# Minibinder design against Cupriavidus cellulose synthase

A phenylalanine on a strand of Cupriavidus cellulose synthase marked this site, offering a binder both an aromatic ring to pack against and a backbone to hydrogen-bond with. All structures and binding effects described here came from computation, not measurement.

Target sequence: MNFKLTILAINTRSGRSIKTGRDYTMHEAQCVITAQREGEEQKISVGTVMVADTLKDTPQGDYLPEFGPRVRDGRIEFEVVGLKPLNARTPAQPVPKAA

Starting minibinder, 85 residues: NFKSPEELEEFVLDLVDGKYDDPEKSLQAWQTLANALKNGSKEDREIIIETMMKRLGVSPKGTRKFKKELVRFFRFFQGDDFSLQ

Modelled complex:
Amino acid sequence: MNFKLTILAINTRSGRSIKTGRDYTMHEAQCVITAQREGEEQKISVGTVMVADTLKDTPQGDYLPEFGPRVRDGRIEFEVVGLKPLNARTPAQPVPKAA
Amino acid sequence: NFKSPEELEEFVLDLVDGKYDDPEKSLQAWQTLANALKNGSKEDREIIIETMMKRLGVSPKGTRKFKKELVRFFRFFQGDDFSLQ
């Protein structure tokens, strides 16, 4: 099975809950998940995943993710706890001109 | 396939505890767990869910919500036709 997480952007939100008084920081990656089981068509999903604090500055790119479950207020969340860069050659080289 | 309930419990704990240092092995393990939930016995599904909940500190009152979130994760990971009983 081939699996790829493409990170498009990571947005960080911080604040303090008025209800609990606790500070919070959340890192949410806008991403594309590409999965292909052997002998099956490729499946593409677009969405958001939480990433661990250590990954908040991850650049755009393709990664092999490592997921870990986390529980908050009785709700399970699956967050990305590790990212291994893939050696994908992308046509992301900028065109030599103003931009 | 797992040979015993104890082997399945250990597999689930290793995965939840992040004992895989290789992302490819970790993803394979999540895929194995998803297949066990989808195609395995009712007993195996119950063991997986109870083991995860116990390790994560989720009370039995939260079982329905836990199952919903688990389905959401695996649908994102494996496709929209994933479901639990």

That phenylalanine, target Phe67, initially met binder Leu27 and Trp30 on helix 2 and binder Phe73 and Phe77 on helix 4. Each candidate was compared with the reference, meaning the best design up to that point. Residues below belong to the binder unless assigned to the target.

1. Glutamine in place of Phe73 and leucine in place of Gln78, both on helix 4, greatly improved predicted affinity. Phe73 had packed against target Phe67 and Phe78, whereas Gln73 lay against target Glu77 and Phe78 and hydrogen-bonded to the latter's backbone. Position 78, previously without a steady partner, now reached target Phe3 and Phe67. Satisfying a strand's backbone and covering aromatic rings could both have helped, but their effects were not separated. This candidate became the reference.

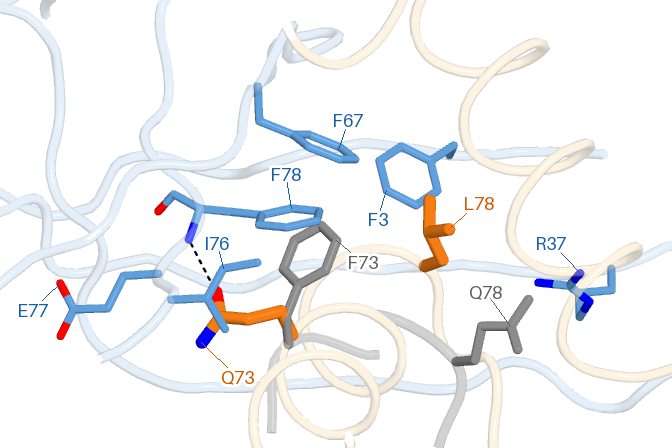
Glutamine in place of Phe73 and leucine in place of Gln78, with old side chains gray, new ones orange and target residues, including Phe3, Phe67 and Phe78, blue. Here and below, any dashes link polar atoms that lie close in one sampled model; the discussion ignores those that don't recur across predictions.

2. With arginine in place of Ser26 on helix 2, binding was expected to be far poorer. Serine had rested against target Glu66, and the candidate could not be placed reliably on the target. Although arginine can pair with glutamate, its bulk may have been too much here.

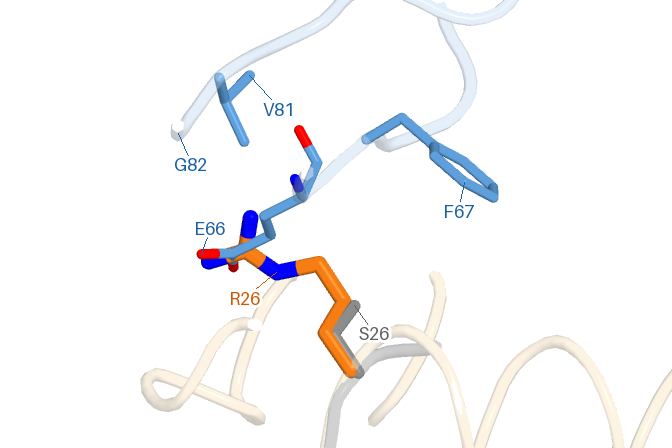
Arginine in place of Ser26, overlaid on the reference pose beside target Glu66 and Phe67.

3. For isoleucine in place of Phe66 and tryptophan in place of Phe76, both on helix 4, the prediction was much weaker binding. Phe66 had covered target Ile76, while Phe76 had fitted among target residues including Ile33, Ser45 and Val49. No dependable binding arrangement emerged. Either the branched isoleucine or the larger ring may have spoiled the fit.

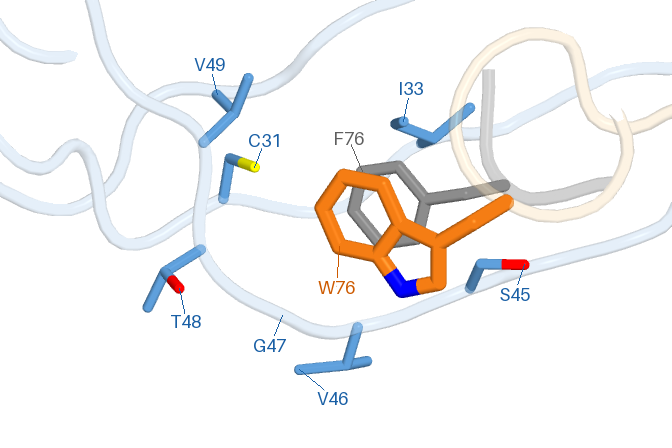
Tryptophan in place of Phe76, with target Ile33, Ser45 and Val49.

4. Methionine in place of Phe76, with tyrosine in place of Asp80 in the following loop, weakened predicted affinity. Methionine only grazed target Ile33 and Ser45, where the ring had packed. Tyr80 lay against target Arg37 but could not replace aspartate's salt bridge to it. Either loss could have mattered.

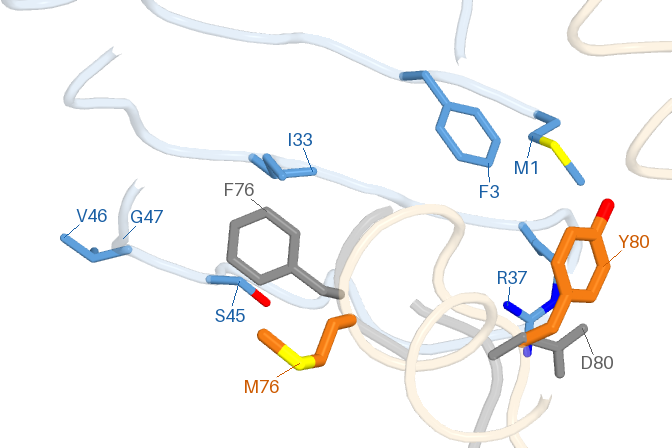
Methionine in place of Phe76 and tyrosine in place of Asp80, with target Ile33, Arg37 and Ser45.

5. With proline in place of Asp21, binding was expected to be comparable. Neither residue at this loop position made a lasting contact with the target, which probably explained the lack of effect. The mutation was not kept.

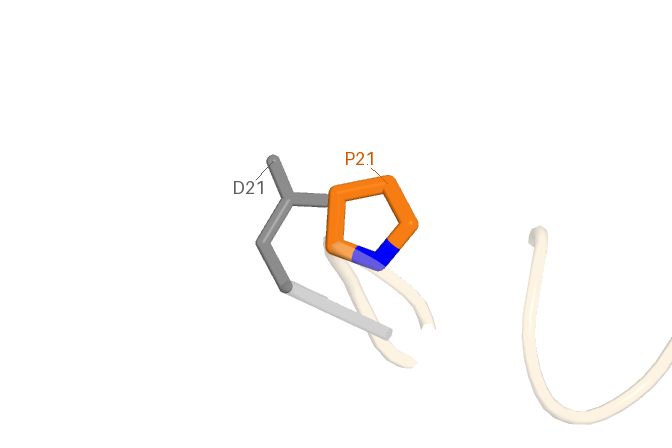
Proline in place of Asp21, with no target residue near enough to show.

6. For asparagine in place of Gln73, the prediction was much weaker binding. The shorter amide still packed against target Phe78 and bonded to its backbone, but no longer touched target Glu77. Glutamine's extra reach may have allowed better geometry, though the contacts alone did not explain so large a drop.

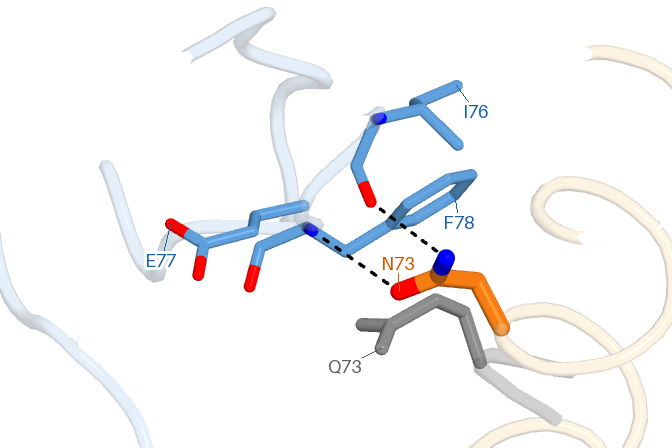
Asparagine in place of Gln73, with target Ile76, Glu77 and Phe78.

7. Isoleucine in place of Glu69 and tyrosine in place of Phe77, both on helix 4, sharply weakened predicted affinity and left the pose uncertain. Glu69 had formed a salt bridge with target Arg75, and Phe77 had sat among target Ile33, Val49, Phe67, Phe78 and Val80. Removing the charge and pushing a hydroxyl into that nonpolar patch were both plausible costs.

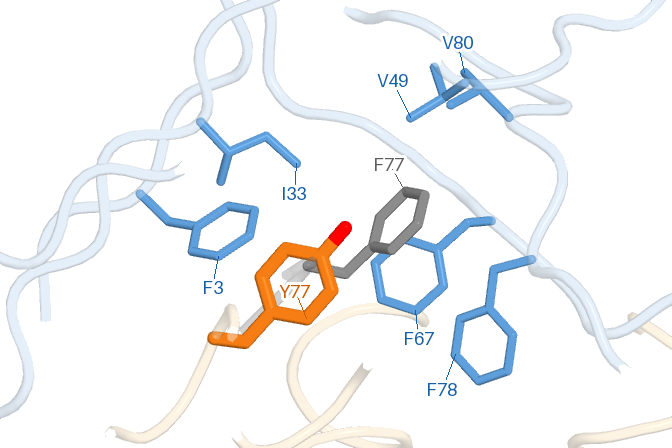
Tyrosine in place of Phe77, overlaid on the reference pose among target Ile33, Val49, Phe67 and Phe78.

8. With aspartate in place of Glu69 and arginine in place of Leu78, binding was expected to be better. The shorter acid kept the salt bridge to target Arg75. Position 78 gave up target Phe3 and Phe67 and formed a backbone hydrogen bond with target Arg37. The binder shifted, bringing Phe76 onto target Phe3 and letting Gln31 bond to the backbone of target Met1. The gain may have come from this reseating, and both mutations entered the reference.

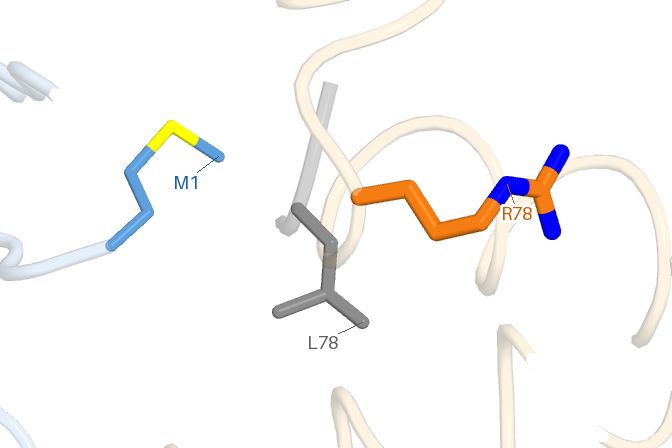
Arginine in place of Leu78 near target Met1, with the earlier binder overlaid on the new pose.

9. For leucine in place of Pro23 on helix 2 and glutamate in place of Phe76, the prediction was much weaker binding. Pro23 had touched target Leu64, Glu66 and Lys84, and Phe76 had covered target Phe3, Ile33 and Phe67. The candidate found no reliable seat. A charge on that hydrophobic surface was probably costly, although losing proline may have contributed.

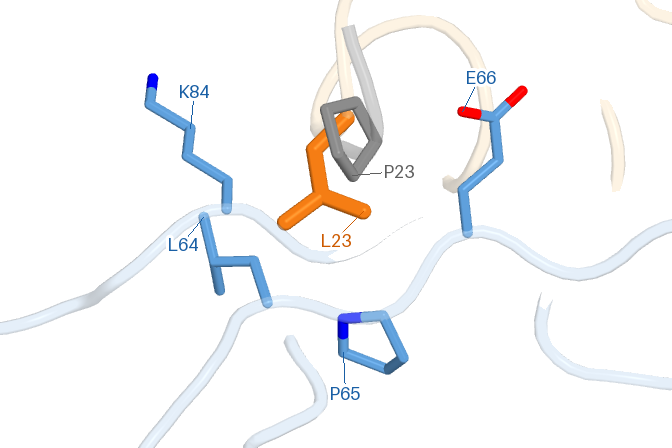
Leucine in place of Pro23, overlaid on the reference pose near target Leu64, Glu66 and Lys84.

10. Leucine in place of Val16 on helix 1 and glycine in place of Gln31 on helix 2 greatly weakened predicted affinity. Position 16 still met target Pro69, but glycine lost the hydrogen bond to target Met1. The pose moved, taking Phe76 off target Phe3. The missing bond, glycine's flexibility or leucine's bulk could each have played a part.

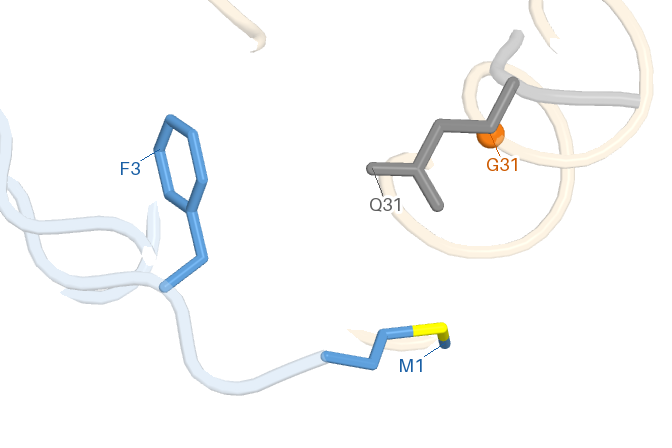
Glycine in place of Gln31, with target Met1 and Phe3.

11. With tryptophan in place of Gln31 and isoleucine in place of Leu56 on helix 3, binding was expected to be far poorer. Tryptophan traded the hydrogen bond for packing against target Met1, Phe3 and Arg37, while position 56 kept target Val71 but lost target Pro69. The binder shifted, and Arg78 lost its bond to target Arg37. The new packing apparently did not compensate.

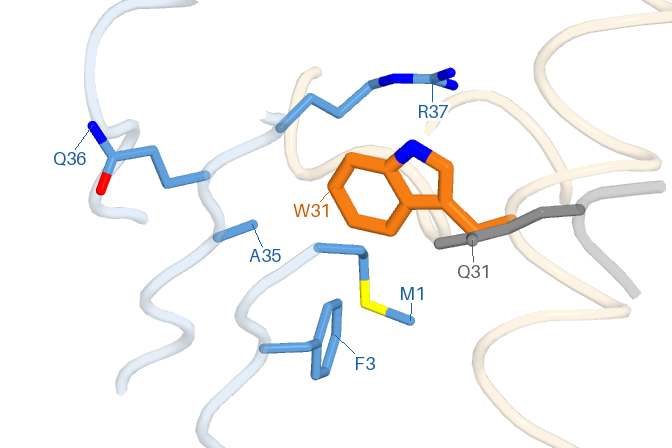
Tryptophan in place of Gln31, with target Met1, Phe3 and Arg37.

12. For arginine in place of Ser26, now on the newer reference, the prediction was again much weaker binding. Serine had still been touching target Glu66, and arginine again left no trustworthy pose. The repeat suggested that space was limited in both references.

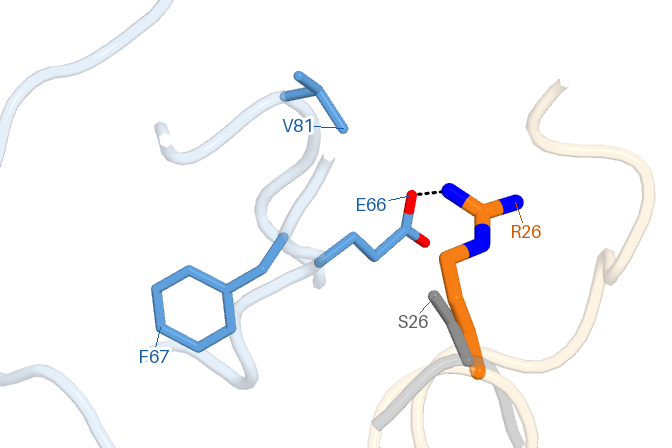
Arginine in place of Ser26, with target Glu66, Phe67 and Val81.

13. Phenylalanine in place of Arg78, with glycine in place of Phe82 in the terminal loop, sharply weakened predicted affinity. The new ring reached target Met1, Phe3 and Phe67, but the bond to target Arg37 disappeared and the pose changed. Glycine gave up all of Phe82's packing, including that with target Ala35, Lys43 and Ser45. Those losses may have outweighed the added aromatic contact.

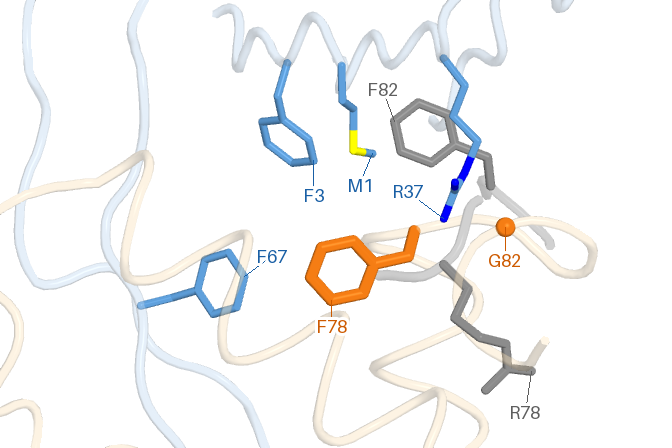
Glycine in place of Phe82 and phenylalanine in place of Arg78, with the earlier binder overlaid on the new pose near target Phe3, Arg37 and Phe67.

14. With serine in place of Met53 and methionine in place of Leu56, both on helix 3, binding was expected to be far poorer. Position 53 had no steady target contact either way, and Met56 kept target Pro69 and Val71 while adding target Ile76. Helix 2 lost contacts, however, including Gln31's hydrogen bond. Altered packing within the binder was one possible cause.

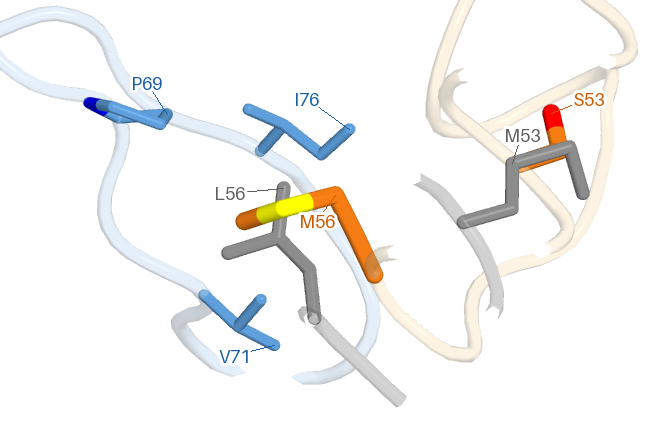
Methionine in place of Leu56 and serine in place of Met53, with target Pro69, Val71 and Ile76.

15. For glutamate in place of Gln31, the prediction was much weaker binding. Glutamate gained a salt bridge to target Arg37 and touched target Met1, but no longer bonded to that backbone. The pose shifted, costing Phe76 and Phe82 some packing. Glutamine can donate a hydrogen bond and a carboxylate cannot, which suggested that the amide helped position the binder.

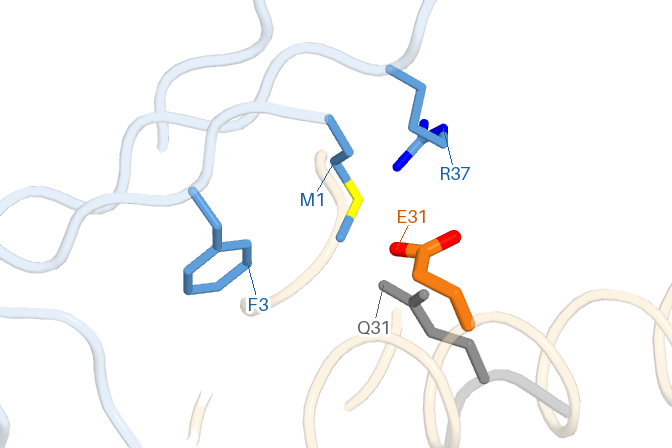
Glutamate in place of Gln31, with target Met1, Phe3 and Arg37.

16. Leucine in place of Phe82 improved predicted affinity. It kept target Ala35, Lys43 and Ser45 while releasing the ring's other partners, including target Phe3 and Ile33. Leu27 regained target Phe67, and Gln73 gained hydrogen bonds to the backbone of target Ile76 and Phe78. The smaller side chain may have let the helices settle better. This candidate became the reference.

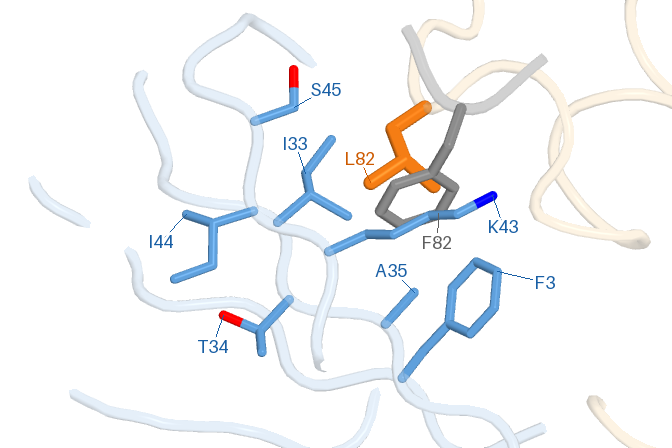
Leucine in place of Phe82, with target Phe3, Ala35, Lys43 and Ser45.

17. With leucine in place of Phe76, binding was expected to be poorer. Leucine retained target Phe3 but lost target Ile33 and Phe67, and Leu84 moved from target Phe67 and Phe78 to target Ile33 and Gly47. The broader aromatic ring seemed to span this patch better, and Phe76 stayed.

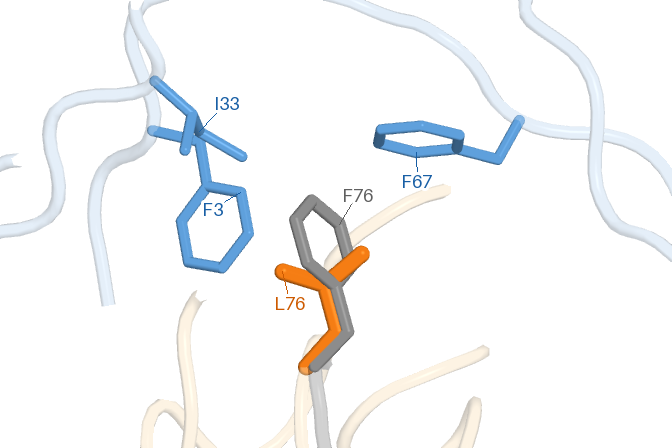
Leucine in place of Phe76, with target Phe3, Ile33 and Phe67.

The best design overall was candidate 16, predicted to bind far better than the start. It carried aspartate in place of Glu69, glutamine in place of Phe73, arginine in place of Gln78 and leucine in place of Phe82, and its interface was modelled with confidence.

Final sequence: NFKSPEELEEFVLDLVDGKYDDPEKSLQAWQTLANALKNGSKEDREIIIETMMKRLGVSPKGTRKFKKDLVRQFRFFRGDDLSLQ

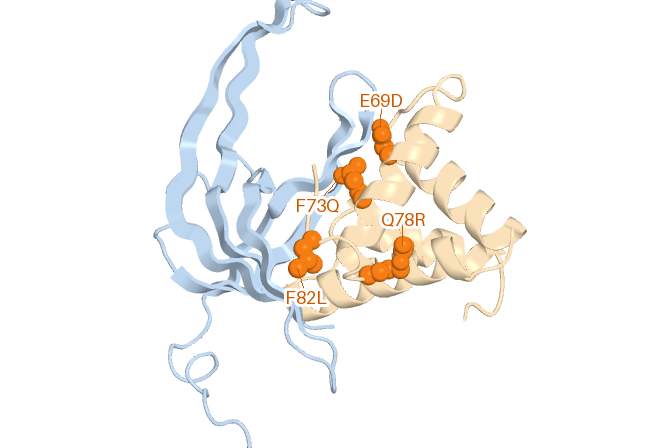
The final complex, with the target pale blue, the binder pale orange and side chains that differ from the start as orange spheres.

The predictions favored hydrophobic cover for target Phe3, Phe67 and Phe78, supplied by residues including Leu27, Trp30, Phe76 and Phe77. Around it, they favored glutamines at binder positions 31 and 73 to bond with the target's backbone. The best design also kept an acid at 69 facing target Arg75 and a small residue at 26. Size preferences were local: phenylalanine beat leucine at 76, while leucine beat phenylalanine at 82.

The clearest things to avoid, by these predictions, were arginine at 26, glutamate at 31 and a shortened amide at 73. Glutamate or tryptophan at 76, tyrosine at 77 and glycine at 31 or 82 also looked unfavorable, though each was tried only alongside another mutation.